The target is a DUF4177 domain-containing protein from Chloroflexota.

Target sequence: MTKWEYMYAKAYKEKIEEINGKDVGVFKPQGFLGGIMEGQPEVSEFLEKSGQDGWEVVGICPASEGASYWRLILKRPIS

Starting antibody Fv, numbered sequentially along each chain: VH: EVQLVESGGGLVQPGGSLRLSCAASEFTISNYHISWVRQAPGKGLEWVSVILITGVLRYADSVKGRFTISRDNSKNTLYLQMNSLRAEDTGVYYCARYDRTFLLYWGQGTLVTVSS VL: DIQMTQSPSSLSASVGDRVTITCQASQDIGDELNWYQQKPGKAPKLLIFDADSLNTGVPSRFSASGSGTDFTFTISSLQPEDIATYYCHQAVGTPATFGQGTRLEIK

The predicted pose of the binder on its target:
Amino acid sequence: MTKWEYMYAKAYKEKIEEINGKDVGVFKPQGFLGGIMEGQPEVSEFLEKSGQDGWEVVGICPASEGASYWRLILKRPIS
Amino acid sequence: EVQLVESGGGLVQPGGSLRLSCAASEFTISNYHISWVRQAPGKGLEWVSVILITGVLRYADSVKGRFTISRDNSKNTLYLQMNSLRAEDTGVYYCARYDRTFLLYWGQGTLVTVSS
Amino acid sequence: DIQMTQSPSSLSASVGDRVTITCQASQDIGDELNWYQQKPGKAPKLLIFDADSLNTGVPSRFSASGSGTDFTFTISSLQPEDIATYYCHQAVGTPATFGQGTRLEIK
């Protein structure tokens, strides 16, 4: 019986901002509004690397913040 | 449904003081960066002050030392205390809410006139 | 300070024309540039954020592009209700700054 694990990502435009509720990138405490996140991967890069690790996208949906925010659900077998 | 409503503008002599208010509805002001932006008659937009989510305060050089931004979370209201007013402070004052790095919601503005 | 220079300062065009406004930042701001519309006697309204993303409810005739220091705002087919002043804006550096504005009129 195949068992699955899941990964939940949130994107803004073409960049991944969160994976499993956790911010992606390195926070740099600078700028007008008190800091920025650097090193967030492009969605295409994220999908390529995740696919190499056995992940498959099983769903996408809009996020509540608007049309530029969206979520991805991925799964892979664990047994 | 998000609303920002400015008040407290009026006519004041140079050297005088005013306190502007910005009442917020349908969101909690302490969860956002909130800014004052002003516009002199016939002129462009100028950033005045911002209060960050963290409570950090920032001021334009032209108002530093004379203006104080604050908020009262129990009243969900932002304030701008303006002291030592000058003629060049004349304009419409907007409060506006940042979402990320852009000002998504703006109030209607309140007019401040500094004139002898 | 990051200076934001808009061109042109004012513009007259006919209904149906393609209108282009540019904004140049004095320093690289990535894609963190916003465009606002202000109609006479009204508060500014966000049209475009992060260089090229349309705000909810903004007509598709509005578009923008650019990155780094050079940004372009376009109205593909000018409508009478587009009479306004348009501002670019950045909030990356301190202070946050706006362009000087572009006043758009209908011939």
């Amino acid at each position: 019986m195949t068992k699955w694990e899941y990964m939940y990502a949130k994107a803004y435009k073409e960049k991944i901002e969160e994976i499993n509720g956790k911010d992606v990138g390195v926070f740099k405490p600078q700028g007008f509004l008190g800091g920025i996140m650097e090193g967030q991967p492009e969605v295409s890069e994220f999908l390529e690397k995740s696919g190499q690790d056995g992940w498959e996208v099983v769903g996408i949906c809009p996020a509540s913040e608007g049309a530029s925010y969206w979520r991805l659900i991925l799964k892979r077998p664990i047994s | 449904e998000v609303q920002l409503v400015e008040s407290g503008g009026g006519l004041v002599q140079p050297g005088g003081s005013l306190r502007l208010s910005c009442a917020a509805s349908e969101f909690t002001i302490s969860n956002y960066h909130i800014s004052w932006v002003r516009q002199a008659p016939g002129k462009g937009l100028e950033w005045v002050s911002v209060i960050l989510i963290t409570g950090v305060l920032r001021y334009a050089d032209s108002v530093k030392g004379r203006f104080t931004i604050s908020r009262d979370n129990s009243k969900n209201t932002l304030y701008l205390q303006m002291n030592s007013l000058r003629a060049e402070d004349t304009g419409v004052y907007y409060c506006a809410r940042y979402d990320r790095t852009f000002l998504l919601y703006w109030g209607q503005g309140t007019l401040v006139t500094v004139s002898s | 300070d990051i200076q934001m220079t808009q061109s042109p300062s004012s513009l007259s065009a006919s209904v149906g024309d393609r209108v282009t406004i540019t904004c140049q930042a004095s320093q690289d701001i990535g894609d963190e540039l916003n465009w606002y519309q202000q109609k006479p006697g009204k508060a500014p309204k966000l049209l475009i954020f992060d260089a090229d993303s349309l705000n909810t409810g903004v007509p598709s005739r509005f578009s923008a592009s650019g990155s780094g220091t050079d940004f372009t705002f376009t109205i593909s087919s000018l409508q009478p209700e587009d009479i306004a002043t348009y501002y670019c804006h950045q909030a990356v550096g301190t202070p946050a700054t706006f362009g000087q504005g572009t006043r758009l009129e209908i011939k």

All structures and binding effects described here were computed, and none was measured in an experiment.

## Trial 1: Heavy-chain H33N and R100H

The first substitutions were heavy-chain H33N in CDR-H1 and R100H in CDR-H3. The starting design could not be placed reliably on the target, so the old residues had no assignable contacts.

The pair was predicted to improve binding and became the running best. Heavy-chain N33 lay against target L33 and hydrogen-bonded to its backbone, while H100 packed on target Y12 and hydrogen-bonded to target E17. Histidine offers both a flat ring and polar nitrogens, which may suit those neighbors, though either substitution could have driven the gain.

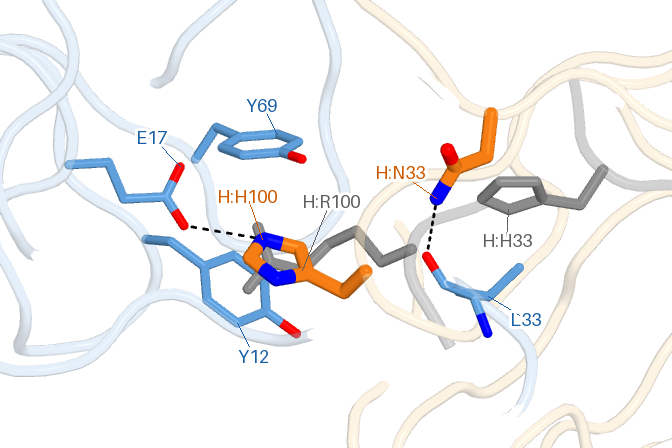
Heavy-chain R100H and H33N with target Y12, E17, L33 and Y69, showing old side chains in gray, new ones in orange and target residues in blue. Throughout, dashed lines are the polar contacts of just the one model drawn; only those that persist from model to model count as bonds in the text.

## Trial 2: Heavy-chain L52Y, light-chain T94N and P95S

Heavy-chain L52Y replaced a CDR-H2 leucine that rested on target L33. In CDR-L3, light-chain T94N replaced a threonine packed on target F32, and P95S a proline that only grazed it.

Predicted affinity rose, and all three were carried forward. Heavy-chain Y52 packed on target F32 and L33 and hydrogen-bonded to the F32 backbone. The new light-chain residues made little contact, but nearby V92 met target G34, and A91 and G93 formed backbone-to-backbone hydrogen bonds with target L33 and F32, respectively. Heavy-chain N33 and R58 lost their hydrogen bonds to this target loop, which had apparently settled into a more favorable grip.

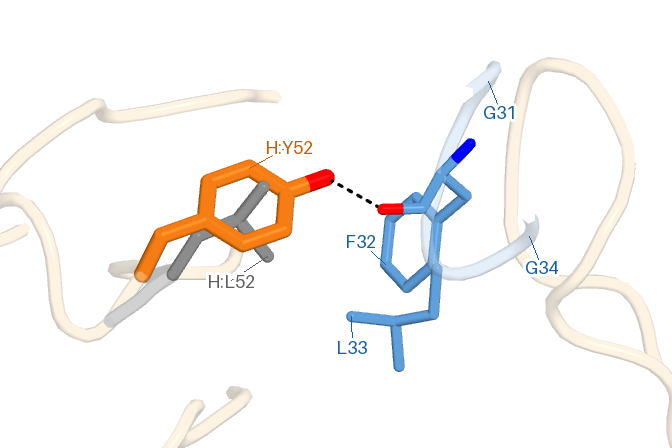
Heavy-chain L52Y beside target G31, F32, L33 and G34.

## Trial 3: Heavy-chain Y52L and H100R, light-chain E32T

Heavy-chain Y52L and H100R restored two starting residues, replacing the tyrosine on target F32 and L33 and the histidine engaging target Y12, E17 and Y69. Light-chain E32T changed a CDR-L1 residue without lasting target contact.

This variant was less likely to bind, by the model, and had no dependable pose. Giving up both rings and their hydrogen bonds is a plausible cause.

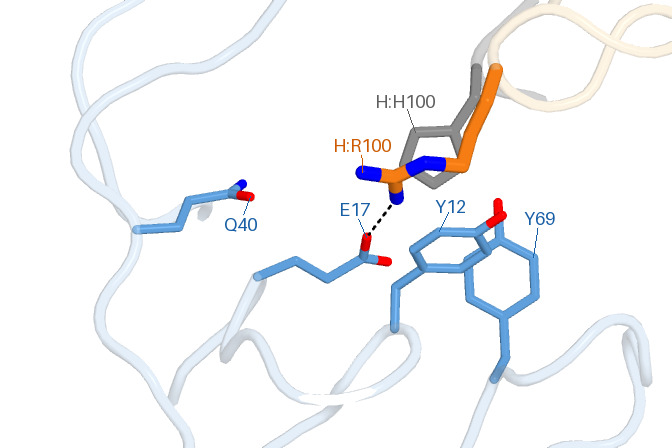
Heavy-chain H100R with target Y12, E17, Q40 and Y69.

## Trial 4: Heavy-chain R58I and Y98D

Heavy-chain R58I changed a CDR-H2 residue that brushed target G31 and F32. Heavy-chain Y98D replaced a CDR-H3 ring lying against target F32 and L33.

The predicted effect was strongly negative, and the complex could no longer be modelled with confidence. Aspartate probably suited this hydrophobic spot poorly, since burying a charge costs its interactions with water, but R58I may have contributed.

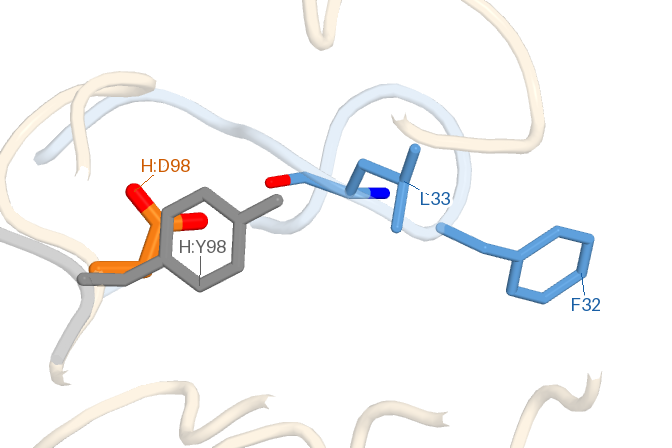
Heavy-chain Y98D near target F32 and L33.

## Trial 5: Heavy-chain T101F

Heavy-chain T101F enlarged a CDR-H3 residue that packed on target L33.

The substitution was predicted to impair binding. Phenylalanine kept that contact and reached target I36, while heavy-chain Y52 gained target G34. However, heavy-chain N33 lost its packing on target L33, light-chain A91 its backbone hydrogen bond, and light-chain V92 its contact with target G34. The bulky ring seems to have shifted the target loop, showing how an added contact can cost existing ones.

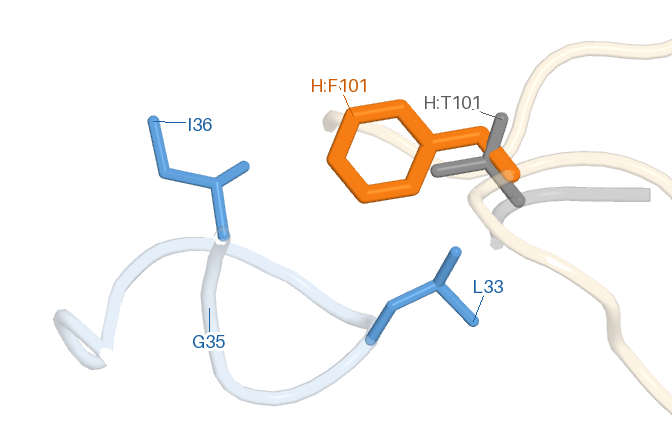
Heavy-chain T101F with target L33, G35 and I36.

## Trial 6: Heavy-chain H100F and F102L, light-chain A91L

Heavy-chain H100F replaced the histidine hydrogen-bonded to target E17 and Y69, and F102L the ring on target Y12 and A67. Light-chain A91L enlarged a residue nestled against target F32.

Predicted affinity fell sharply, with no reliable pose remaining. Phenylalanine cannot make histidine's side-chain hydrogen bonds, and the leucines may have fitted their spaces badly. These possibilities could not be separated.

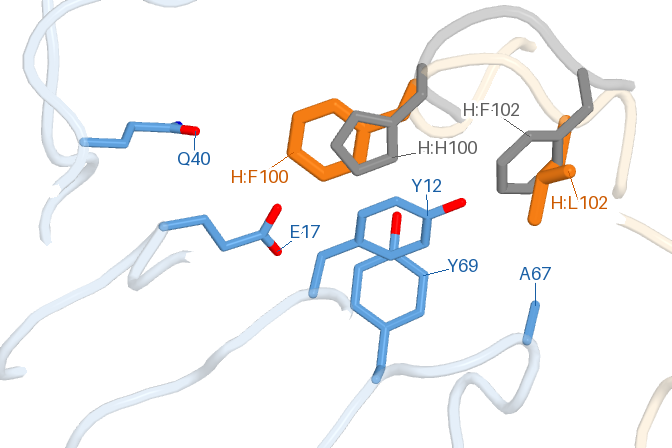
Heavy-chain H100F and F102L with target Y12, E17, Q40, A67 and Y69.

## Trial 7: Light-chain V92P and S95T

Light-chain V92P replaced the valine on target G34, and S95T a serine at the fringe of target F32.

Together they were predicted to be very harmful, and the binding arrangement became uncertain. Position 92 lies between light-chain A91 and G93, whose backbones bonded to the target. Proline restricts backbone geometry and may have distorted that stretch.

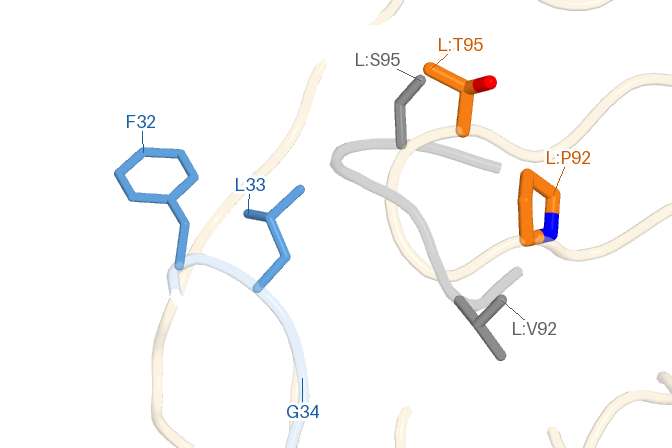
Light-chain V92P and S95T beside target F32, L33 and G34.

## Trial 8: Heavy-chain Y105F

Heavy-chain Y105F removed the hydroxyl from a CDR-H3 tyrosine that made only glancing contact with target E65.

Predicted affinity rose substantially, making this the running best. Phenylalanine packed against target E65, perhaps because the ring could sit closer without a hydroxyl to accommodate. That modest contact change does not fully explain so large a gain.

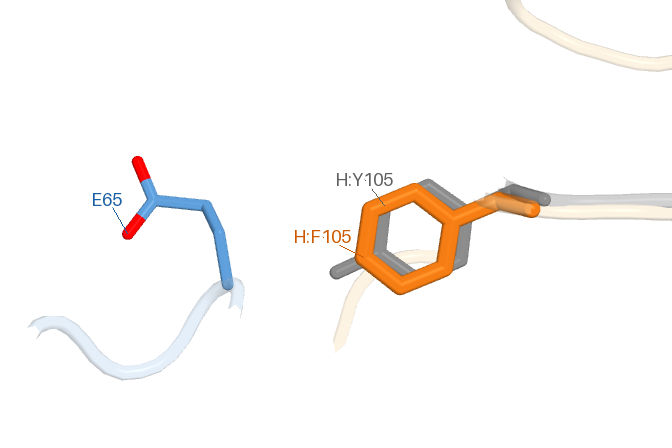
Heavy-chain Y105F next to target E65.

## Trial 9: Heavy-chain L104H, light-chain F49W and T56N

Heavy-chain L104H replaced a CDR-H3 leucine on target A67. Light-chain F49W enlarged a framework residue touching target Y12, K13, A67 and S68, while T56N changed a CDR-L2 residue skimming target G66 and A67.

The set was predicted to impair binding severely and yielded no trustworthy pose. Tryptophan may have crowded a well-filled site, or polar histidine may have been a poor partner for alanine's methyl group.

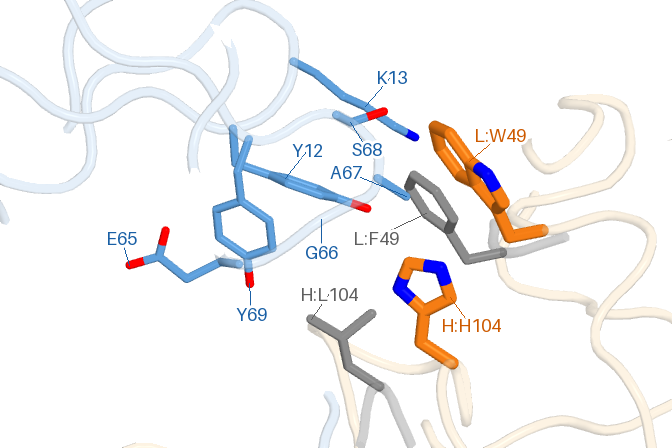
Light-chain F49W and heavy-chain L104H with target Y12, K13 and the stretch from E65 to Y69.

## Trial 10: Heavy-chain F102Y, light-chain T56I

Heavy-chain F102Y added a hydroxyl to the ring against target Y12 and A67. Light-chain T56I altered the peripheral contact with target G66 and A67.

By the model, this variant was much less likely to bind, and its placement was unresolved. The hydroxyl may have lacked room or a partner, although the isoleucine could also have been responsible.

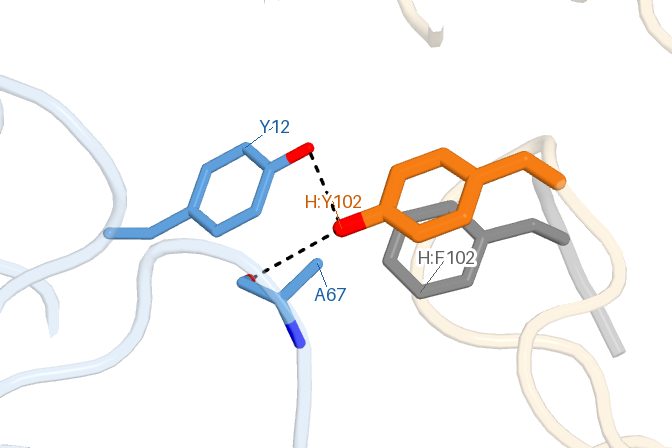
Heavy-chain F102Y beside target Y12 and A67.

## Trial 11: Heavy-chain T101S, light-chain S53G and V92I

Heavy-chain T101S trimmed the threonine on target L33. Light-chain S53G removed a CDR-L2 side chain hydrogen-bonded to target K13, and V92I lengthened the valine on target G34.

The predicted effect was large and negative. Heavy-chain S101 still packed on target L33, but light-chain G53 had no stable contact, and I92 only brushed target F32 and L33 instead of resting on G34. Weakening two separate parts of the interface probably added up.

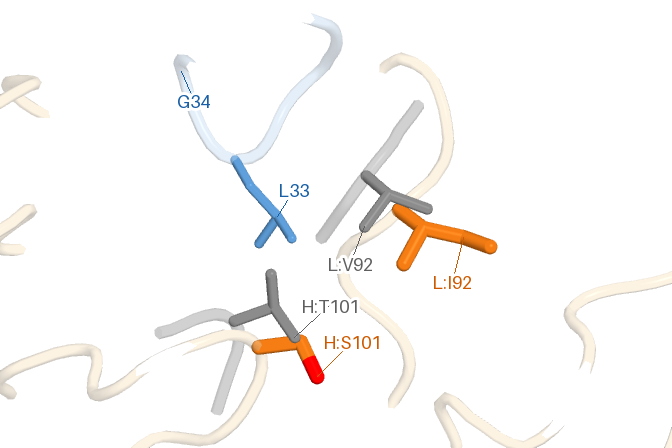
Light-chain V92I and heavy-chain T101S with target L33 and G34.

## Trial 12: Heavy-chain Y52F and Y98F

Heavy-chain Y52F and Y98F removed the hydroxyls from two tyrosines packed on target F32 and L33. Y52 also hydrogen-bonded to the target F32 backbone.

Predicted affinity fell. Both rings kept their packing, and heavy-chain R58 gained contact with target F32, but the hydrogen bond from position 52 disappeared. Its loss is the likeliest explanation, suggesting that a hydroxyl with a partner is worth keeping.

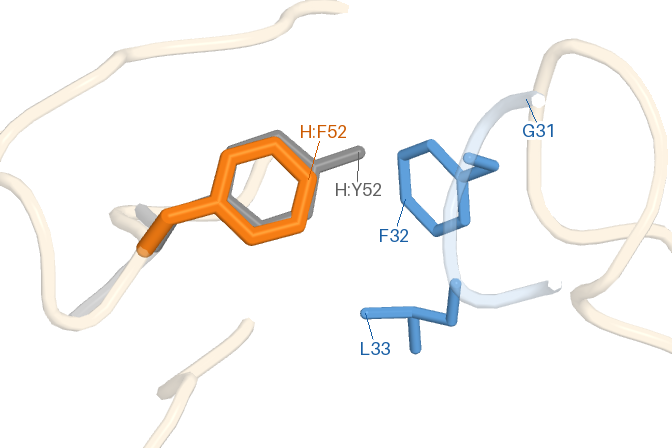
Heavy-chain Y52F near target G31, F32 and L33.

## Trial 13: Heavy-chain Y52P and L104F, light-chain T56H

Heavy-chain Y52P replaced the tyrosine on target F32 and L33, and L104F the leucine on target A67. Light-chain T56H changed the residue bordering target G66 and A67.

The combination was predicted to be highly harmful, leaving no convincing pose. Proline offers neither tyrosine's reach nor its hydroxyl and might have bent CDR-H2, while the other substitutions added bulk near target A67.

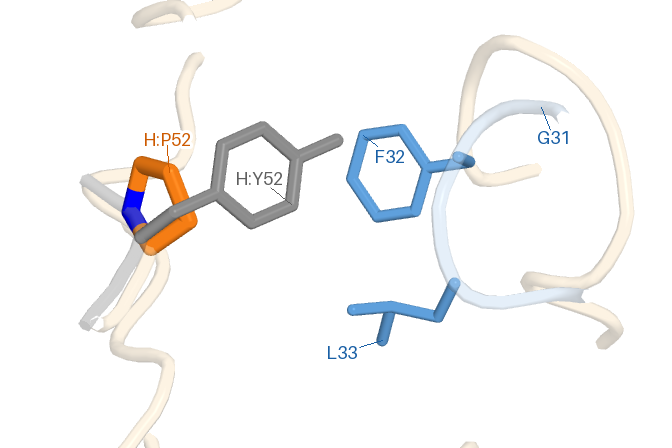
Heavy-chain Y52P laid onto the earlier design's pose, with target G31, F32 and L33.

## Trial 14: Heavy-chain Y52L and Y98F

Heavy-chain Y52L and Y98F again changed both tyrosines against target F32 and L33, this time placing leucine at position 52.

The pair was predicted to impair binding. Both new residues packed on target L33 but not F32, and hydrogen bonds from heavy-chain position 52 and light-chain S53 and A91 were lost. Heavy-chain N33 and R58 regained backbone hydrogen bonds to the target loop, and heavy-chain T54 reached target F27. This partly resembled the arrangement before trial 2, suggesting that the ring at 52 helped position the loop.

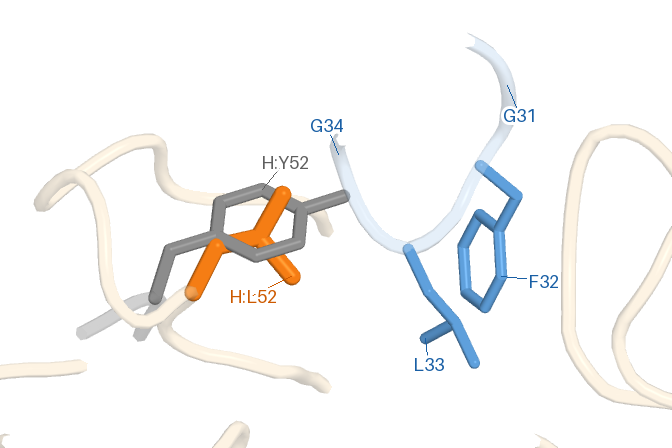
Heavy-chain Y52L with target G31, F32, L33 and G34.

## Trial 15: Heavy-chain N31S and I53K, light-chain S53D

Heavy-chain N31S in CDR-H1 and I53K in CDR-H2 changed residues with no persistent target contact. Light-chain S53D replaced the serine hydrogen-bonded to target K13.

The predicted effect was positive, and all three entered the running best. Light-chain D53 formed a salt bridge with target K13, heavy-chain K53 just reached target D23, and heavy-chain S31 remained uninvolved. Pairing aspartate with the positively charged lysine was the clearest likely benefit, though it was not tried alone.

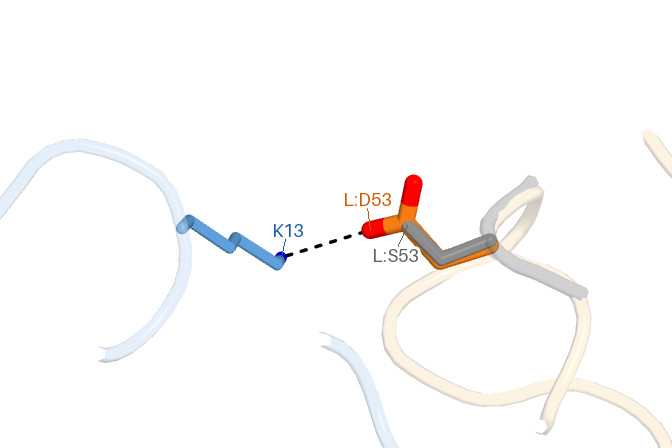
Light-chain S53D beside target K13.

## Trial 16: Light-chain A96V

Light-chain A96V added two methyl groups to a CDR-L3 alanine packed on target F32.

Predicted affinity dropped steeply. Valine still packed on the same residue, so the contacts do not explain the loss. Its branched side chain may have been too large for the space around the target's ring.

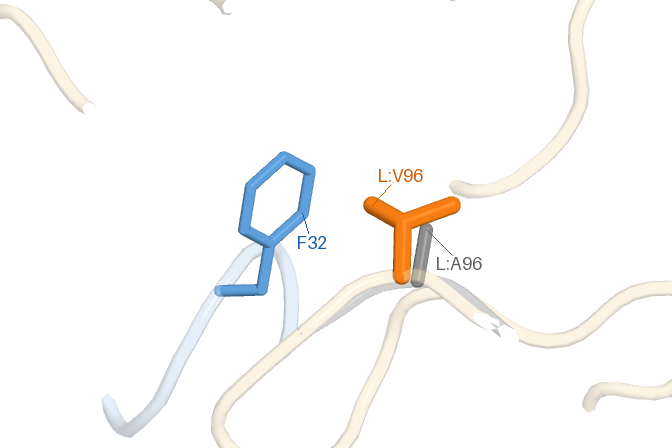
Light-chain A96V against target F32.

## Trial 17: Heavy-chain Y52R and T101S

Heavy-chain Y52R replaced the tyrosine that held target F32 and L33, and T101S shortened the threonine on target L33.

The model made this variant far less likely to bind. Arginine hydrogen-bonded to the backbone of target G31 and F32 and packed on L33 and G34, but no longer packed on F32. Heavy-chain S101 hardly reached target L33. Although heavy-chain N33 regained a hydrogen bond, light-chain A91 lost its own and light-chain V92 left target G34. Extra hydrogen bonds apparently could not compensate for this disturbed fit.

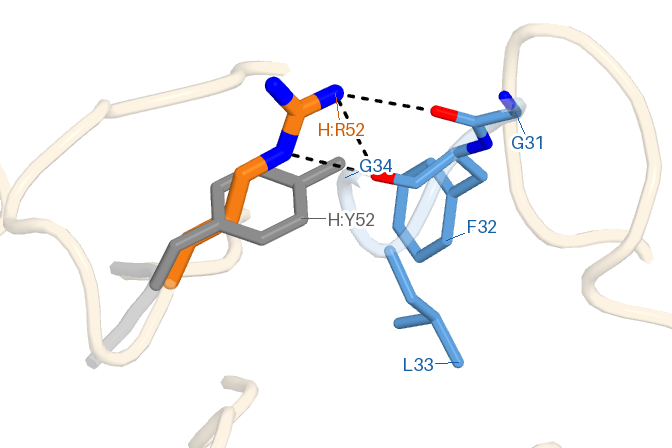
Heavy-chain Y52R with target G31, F32, L33 and G34.

## Trial 18: Heavy-chain Y98S, light-chain N94E and S95D

Heavy-chain Y98S removed a ring packed on target F32 and L33. Light-chain N94E and S95D put negative charges at positions that lightly touched target F32.

The substitutions were predicted to impair binding greatly. All three new residues made only faint contact, while heavy-chain N33 and T101 lost their packing on target L33, and heavy-chain V50 its packing on target F32. Removing the ring probably opened the hydrophobic pocket, and the acids gained no salt bridge.

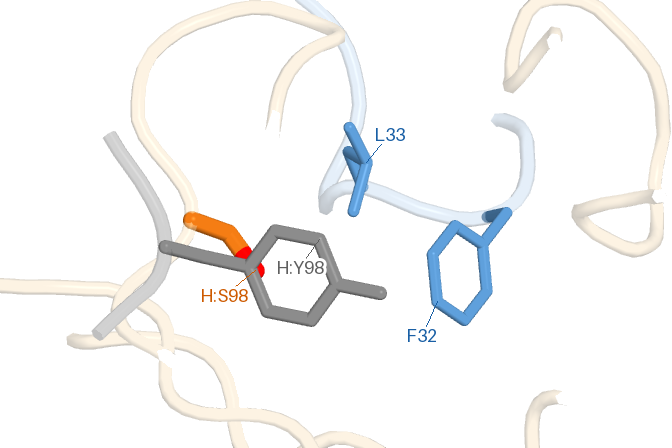
Heavy-chain Y98S near target F32 and L33.

## What the predictions favor

The best design overall came from trial 15, with a confidently modelled interface and far better predicted binding than the start. It carried heavy-chain N31S, H33N, L52Y, I53K, R100H and Y105F, and light-chain S53D, T94N and P95S.

Final sequence: VH: EVQLVESGGGLVQPGGSLRLSCAASEFTISSYNISWVRQAPGKGLEWVSVIYKTGVLRYADSVKGRFTISRDNSKNTLYLQMNSLRAEDTGVYYCARYDHTFLLFWGQGTLVTVSS VL: DIQMTQSPSSLSASVGDRVTITCQASQDIGDELNWYQQKPGKAPKLLIFDADDLNTGVPSRFSASGSGTDFTFTISSLQPEDIATYYCHQAVGNSATFGQGTRLEIK

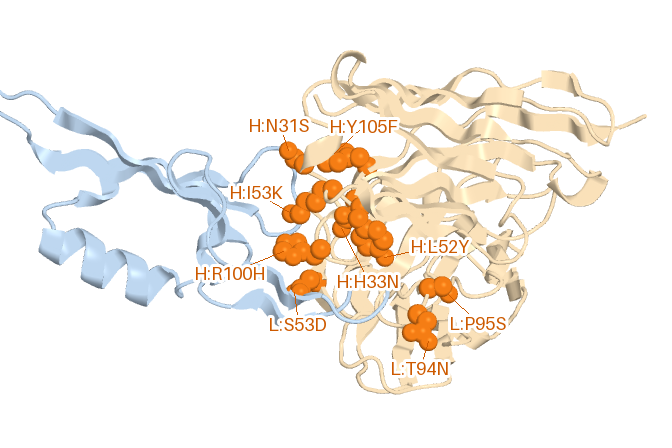
The final complex, with the target in pale blue, the binder in pale orange and side chains that differ from the start as orange spheres.

The predictions favored a close-fitting pocket around target F32 and L33. Heavy-chain Y52 and Y98 supplied aromatic rings, supported by N33, W47, V50 and T101, with tyrosine at 52 also bonding to the target backbone. The light chain contributed small residues at A91, G93 and A96, backbone hydrogen bonds from A91 and G93, and V92 against target G34.

Around target Y12 and residues E65 to Y69, the favored side chains were mostly nonpolar: heavy-chain F102, L104 and F105, and light-chain F49. Polar groups fitted where they had partners, with heavy-chain H100 bonding to target E17, heavy-chain D99 to target Y69, and light-chain N55 to the target A67 backbone. Acidic light-chain D50 and D53 complemented target K13.

The predictions argued most directly against extra bulk at heavy-chain 101 or light-chain 96, and against tyrosine in place of phenylalanine at heavy-chain 105. Combined substitutions also suggested avoiding replacement of heavy-chain Y52, Y98 or H100, proline at light-chain 92, and larger or more polar residues against target A67.